Engineer: A helix-borne tyrosine, with a leucine and an alanine nearby, marks the site on our target, ribonuclease P protein component 2 from Aeropyrum.

The target sequence is: MRLRRLAGRRPRRRYVAFEVLSLDGPPPGKGEFEEALRGVYLKAFGAESLALARPRIVYYEEESGRGVVAVVRDYRYHILAALGLVRMAGGRRVLVVPLRTSGTVKGALRAFRSPGAPGRGGV

The starting 65-residue minibinder is: SSSSSMSSEEVKDFLINAKIGLKLLKKNGDSDKEIEKFKKIVIKILKKNGVPEEVQKEFKKKLNE

Predicted structure:
Amino acid sequence: MRLRRLAGRRPRRRYVAFEVLSLDGPPPGKGEFEEALRGVYLKAFGAESLALARPRIVYYEEESGRGVVAVVRDYRYHILAALGLVRMAGGRRVLVVPLRTSGTVKGALRAFRSPGAPGRGGV
Amino acid sequence: SSSSSMSSEEVKDFLINAKIGLKLLKKNGDSDKEIEKFKKIVIKILKKNGVPEEVQKEFKKKLNE
């Protein structure tokens, strides 16, 4: 029952929570990061893989660099590798740390439930 | 064997992030077989960028630590 919608209509997806650590200044904007990630993915795996994987940033906090990327399930290993290839975004040197993988966005967002962290969920 | 686009520093940073990714896959309960798929992808990237086989072996060894 739980898989009927996925099998009949859409490819299964996986979600990777990550944090972008900027070495100088604030983290990159969502668009700047997404462009950098697509670029390293394309260079590493080619255009066909990128088109099939369809990575998309579905959550991104520009203040902290915390985000979640969605990818077609079979490409979760490719996106994990690509996150590690990002070294520049928005003209800044960055390090991207993967934090959690999940089959749902909600599950991935649990990576950001730190003790004492102020929450502004639901924006 | 001429070097491609990755410097030694870039390789080290990539492999550190690959180790983190491996730990996440194990924590998520991925099987050893699935984890080997990820390791193969990392190795393909190293080979494509002309990284010496010695470094590739070191990465594989450190994953068992």

How do they meet?

Analyst: Every structure and binding effect here comes from computation, with nothing measured. That tyrosine is target Y77, and binder L25, K37, F38 and I41 gather around it. Binder F14 covers target A81, G84 and L85, while acidic binder residues pair with target R76, R87 and R93. Each candidate is compared with the parent sequence, the best design so far.

Engineer: What does D13S/F38I/I41F do to the binder?

Analyst: It is predicted to be very harmful, leaving no reliable pose. D13 forms a salt bridge with target R87, which serine cannot do. F38 rests on target Y77, L80 and A81, and I41 on target F45, Y77 and H78, so exchanging their shapes may also spoil the fit.

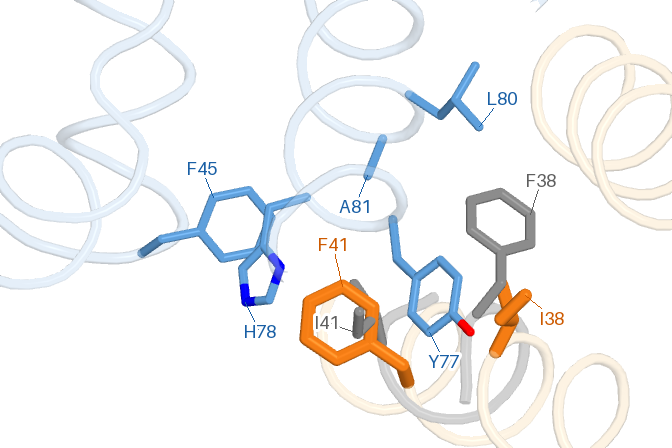
I41F and F38I near target F45, Y77, H78, L80 and A81, with old side chains gray, new ones orange and target residues blue. The close-ups each come from a single predicted structure, whose polar contacts are dashed; the discussion ignores those that don't recur across predictions.

Engineer: And S5T/E10A/L24A?

Analyst: The predicted effect is strongly negative, and the placement becomes uncertain. Binder S5 and E10 have little contact to lose, but L24 lies against target P98, L99 and R100. Alanine's shorter reach is a plausible cause, though it isn't isolated.

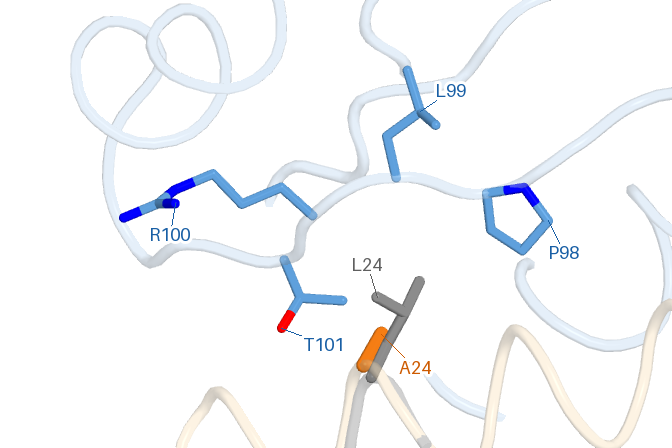
L24A, laid onto the earlier design's pose, beside target P98, L99, R100 and T101.

Engineer: How about E10R/D30G/F38K?

Analyst: That is predicted to weaken binding sharply. No dependable complex emerges, but the parent sequence suggests reasons. Glycine gives up D30's salt bridge to target R76 and hydrogen bond to target Y77, lysine brings charge to F38's hydrophobic patch, and binder R10 could repel target R87.

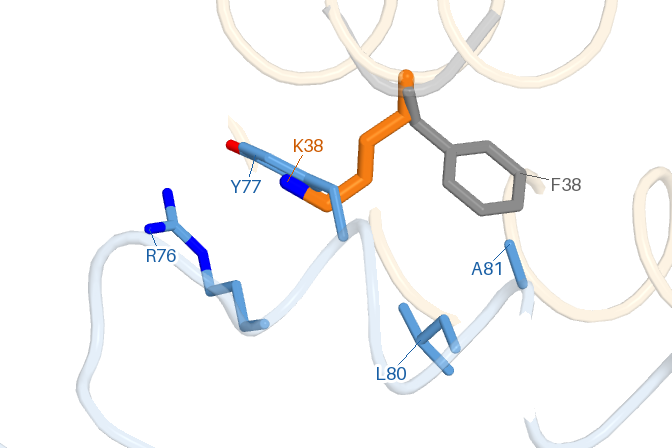
F38K, laid onto the earlier design's pose, near target R76, Y77, L80 and A81.

Engineer: What comes of D30M/F38S?

Analyst: The pair is predicted to be highly deleterious, with no trustworthy pose. Methionine cannot replace the aspartate's charge, and serine is small and polar where the phenylalanine covers target Y77, L80 and A81. Either loss could matter.

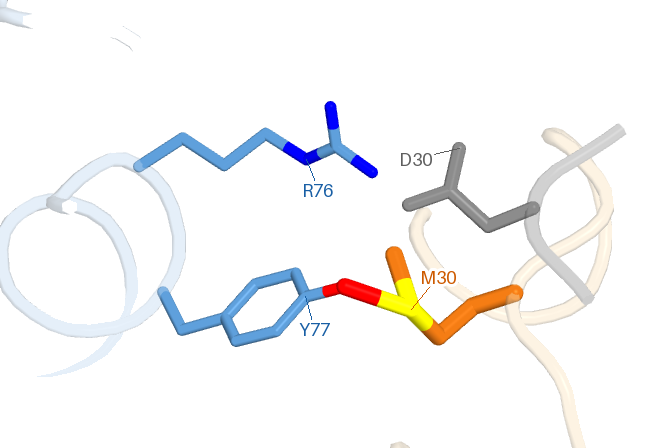
D30M beside target R76 and Y77.

Engineer: What about M6Q/F38L/I41L?

Analyst: This candidate is predicted to be very harmful, and its position on the target is unresolved. Binder M6 only grazes target L85. Both leucines preserve hydrophobic character, so the surface around target Y77 may be sensitive to shape as well.

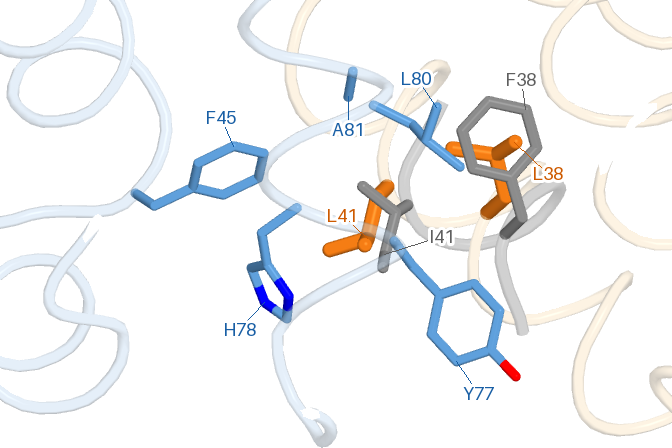
I41L and F38L near target F45, Y77, H78, L80 and A81.

Engineer: How does E9Q/L24F/I41L fare?

Analyst: It is predicted to weaken binding, and no pose is convincing. Glutamine removes the charge E9 pairs with target R93, phenylalanine may be bulky against target P98 to R100, and leucine moves the branch at binder position 41. Their effects can't be separated.

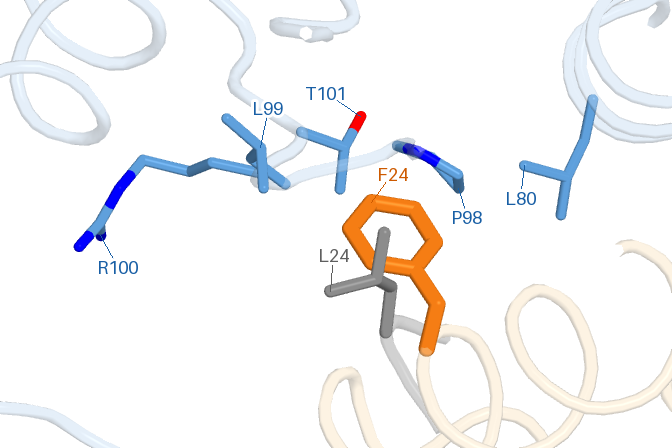
L24F near target L80, P98, L99, R100 and T101.

Engineer: And L24I/F38M?

Analyst: These are predicted to be neutral, so the parent sequence stays. Binder I24 keeps target P98, L99 and R100 and adds T101, while binder D30 loses its hydrogen bond to target Y77. Binder M38 covers the same residues as the phenylalanine, suggesting that a flexible hydrophobic chain can stand in for the ring.

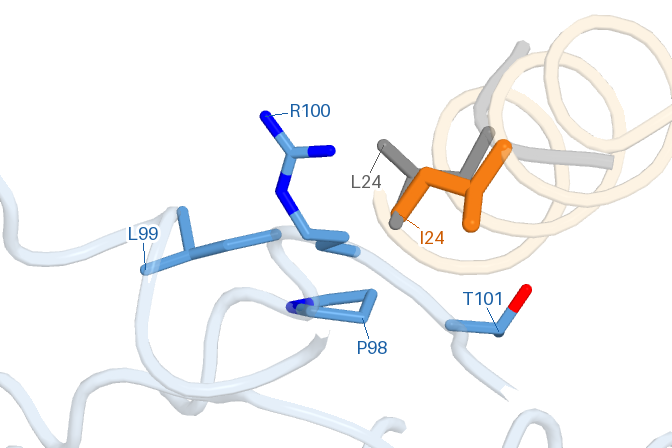
L24I against target P98, L99, R100 and T101.

Engineer: What happens with E10Y/F14L/I41V?

Analyst: The predicted effect is negative, without a reliable pose. Binder E10 merely brushes target R87, but the other substitutions shrink hydrophobic side chains, F14 over target A81, G84 and L85, and I41 beside target F45. Looser packing is a reasonable guess.

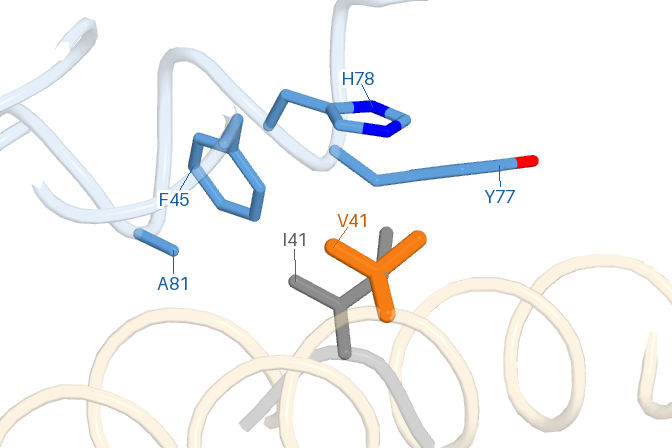
I41V near target F45, Y77, H78 and A81.

Engineer: What about S5D/K48G/N49Y?

Analyst: It is predicted to strengthen binding greatly and becomes the parent sequence. Binder S5 and N49 have no stable contacts, whereas D5 forms a salt bridge with target K43 and Y49 packs against that lysine. G48 gives up K48's hydrogen bonding to the backbone of target K43 and A44. Replacing a nearby positive charge and supplying a negative one probably suits the target lysine, though the credit is shared.

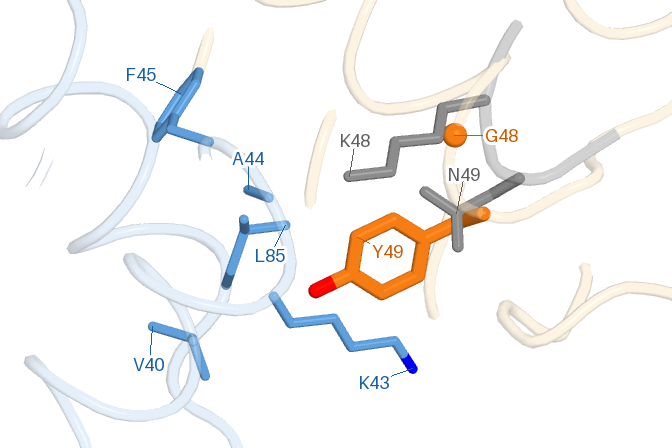
N49Y and K48G near target V40, K43, A44, F45 and L85.

Engineer: From there, what does D5I/D30S/I45L do?

Analyst: The predicted effect is strongly negative, with no settled placement. The lost aspartates are the partners of target K43 and R76, so missing salt bridges may explain it. Leucine also reshapes the side chain that meets target F45 and L85.

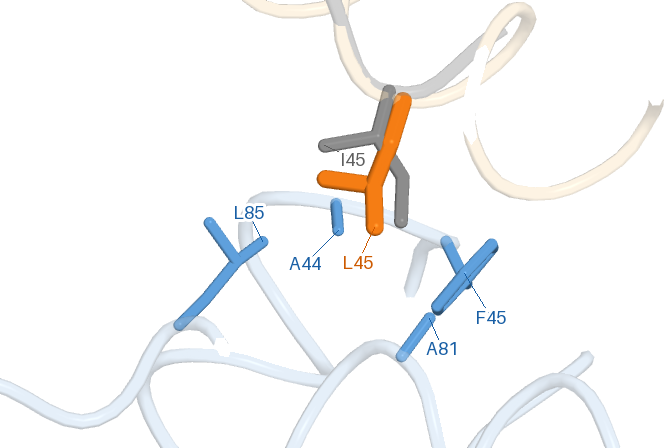
I45L near target A44, F45, A81 and L85.

Engineer: And D13E/L25I/Y49V?

Analyst: This is predicted to be harmless but no gain, and isn't carried forward. Binder E13 keeps the salt bridge to target R87, and I25 still meets target Y77 and L80. Binder V49 loses touch with target K43, while binder N17 gains a hydrogen bond to target V96's backbone. The tyrosine therefore seems dispensable in this combination.

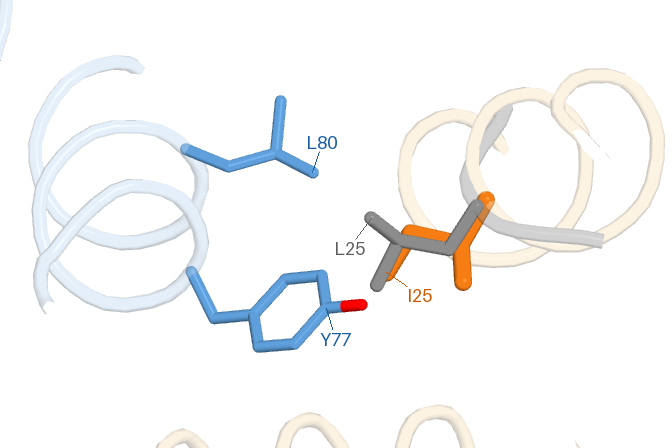
L25I beside target Y77 and L80.

Engineer: How does F38W/Y49Q compare?

Analyst: It is predicted to be highly deleterious. Binder W38 retains target Y77 and L80 but loses A81, and Q49 only skims target K43 and A44. An unfavorable approach of binder K27 to target R100 disappears without rescuing it. Since valine is tolerated at 49, I suspect the tryptophan fits poorly.

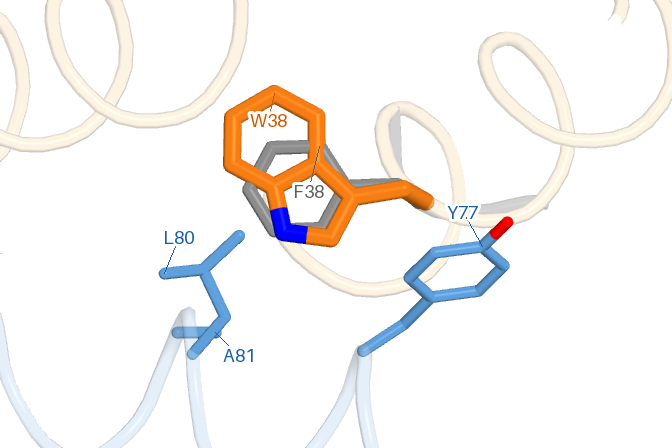
F38W near target Y77, L80 and A81.

Engineer: What about D13Q/N17M/I41W?

Analyst: Binding is predicted to weaken greatly, and no credible pose remains. Glutamine drops the charge facing target R87, methionine cannot make N17's hydrogen bond to target G84's backbone, and tryptophan may crowd the space by target F45, Y77 and H78.

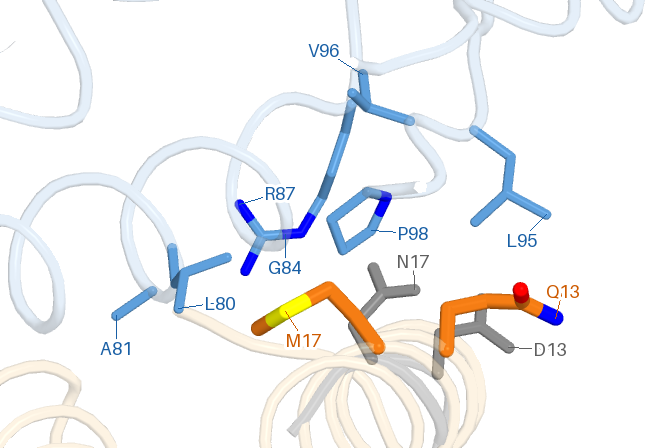
N17M and D13Q near target G84, R87, V96 and P98.

Engineer: And M6Y/F38L/I45M?

Analyst: Together they are predicted to be very harmful, leaving the placement uncertain. Binder positions 6 and 45 both lie near target L85, where a ring and a longer chain might compete for room. F38L again appears in a poor candidate, but never alone.

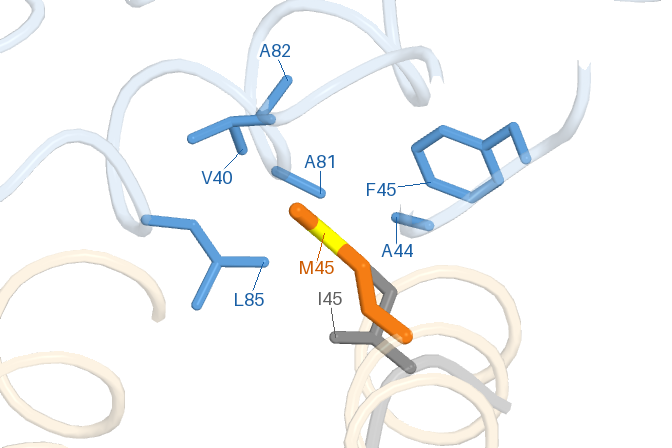
I45M near target A44, F45, A81 and L85.

Engineer: What does L24I/K44E do?

Analyst: It is predicted to be beneficial, and both substitutions enter the parent sequence. Binder I24 meets target P98, L99 and R100 just as leucine does, and neither K44 nor E44 holds a steady contact here. The contacts don't explain the gain, although extra negative charge may suit this basic target.

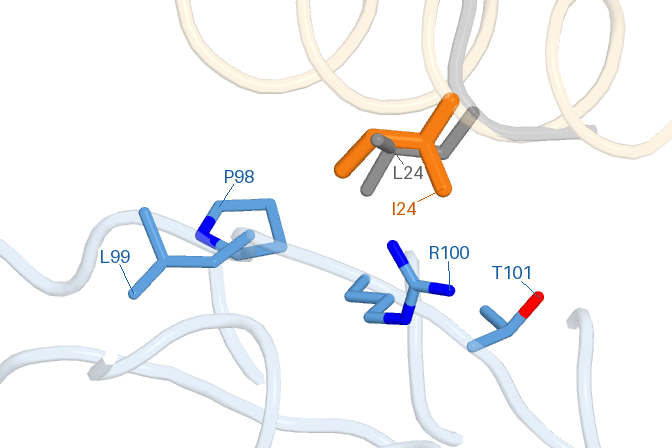
L24I beside target P98, L99, R100 and T101.

Engineer: How about I20K/G21K/Y49F?

Analyst: The predicted effect is strongly negative, with no dependable pose. Binder I20 rests on target P98 and G21 sits close to target L80, so lysines there may bring unwelcome charge and bulk. Phenylalanine looks milder, keeping the ring that now lies on target K43, A44 and L85.

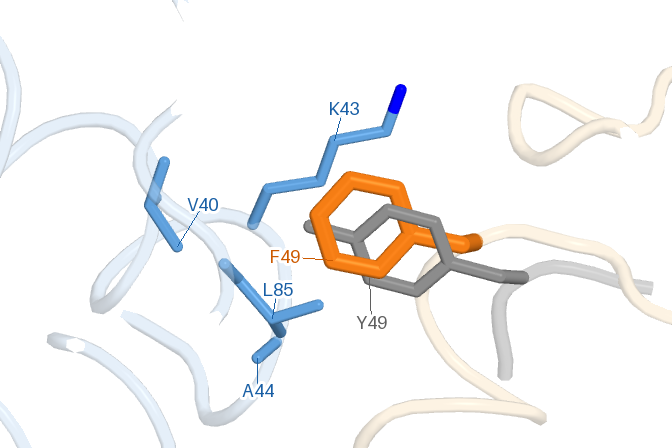
Y49F near target V40, K43, A44 and L85.

Engineer: And S2Q/S3E/I45G?

Analyst: This is predicted to be helpful and becomes the parent sequence. Binder positions 2 and 3 make no lasting contact before or after. G45 gives up the isoleucine's packing on target F45 and L85, only grazing target A44 and F45, but binder M6 gains packing on target L85 and binder F14 on target A81. Removing bulk may let those neighbors settle closer, though glycine isn't tested alone.

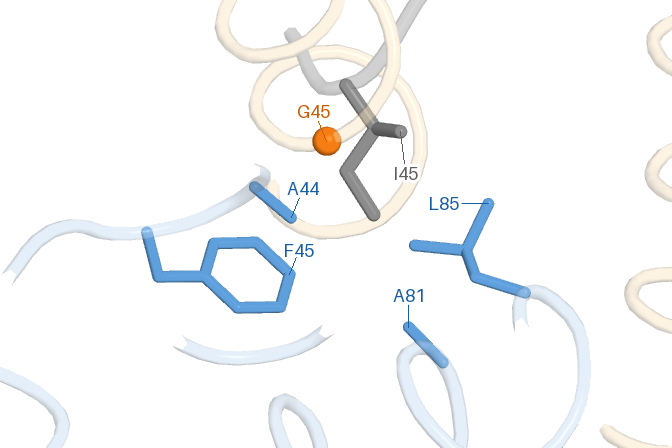
I45G near target A44, F45, A81 and L85.

Engineer: What happens with F38Q/I41K?

Analyst: It is predicted to weaken binding severely. Binder Q38 keeps target Y77 and L80 but loses A81. K41 gains a hydrogen bond to target H78 but leaves F45, and binder D30 loses its bond to target Y77. The new polar contact apparently cannot repay the lost hydrophobic packing.

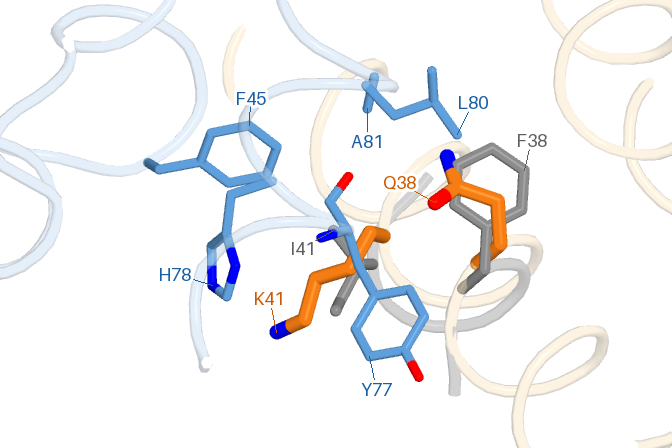
I41K and F38Q near target F45, Y77, H78, L80 and A81.

Engineer: And D5T/F14K/E34V?

Analyst: That is predicted to be highly deleterious, with no reliable placement. Threonine and valine cannot keep the salt bridges to target K43 and R76, and lysine puts charge where F14 covers target A81, G84 and L85. Any of these could contribute.

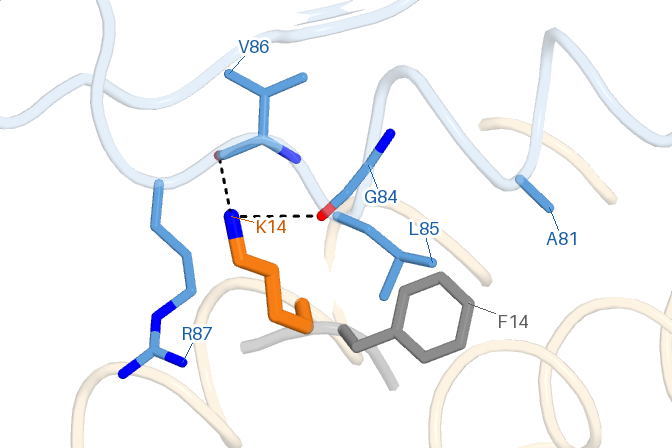
F14K near target A81, G84, L85, V86 and R87.

Engineer: Which design comes out best overall?

Analyst: The one carrying S2Q/S3E/S5D/L24I/K44E/I45G/K48G/N49Y. It is predicted to bind far better than the start, with a confidently modelled interface in which binder E44 now packs against target F45.

Its sequence is: SQESDMSSEEVKDFLINAKIGLKILKKNGDSDKEIEKFKKIVIEGLKGYGVPEEVQKEFKKKLNE

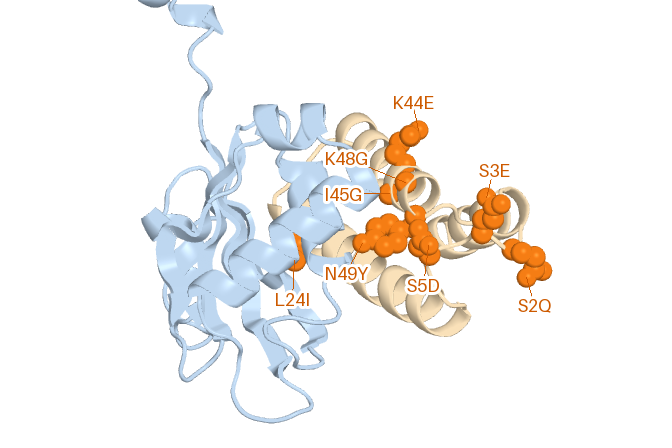
The whole final complex, with the target pale blue, the binder pale orange and side chains that differ from the start as orange spheres.

Engineer: So what does this target want from a binder?

Analyst: The predictions favor a closely fitted hydrophobic center. That means phenylalanine or perhaps methionine at binder position 38 against target Y77, L80 and A81, isoleucine at 41 by target F45, and phenylalanine at 14 over target G84 and L85. Leucine or isoleucine suits binder positions 24 and 25, with I20 on target P98.

Around that center, they favor acids at binder positions 5, 13 and 34, facing target K43, R87 and R76. Binder N17, N28 and D30 supply hydrogen bonds to target V96, T101 and Y77. Near target K43, A44 and L85, the favored combination is glycine at binder positions 45 and 48 with tyrosine at 49.

They disfavor polar or oversized side chains at binder positions 38 and 41, lysine on the hydrophobic face, and stripping the acids that meet the target's basic residues. Because the substitutions come in groups, these preferences are firmer as a pattern than at any single position.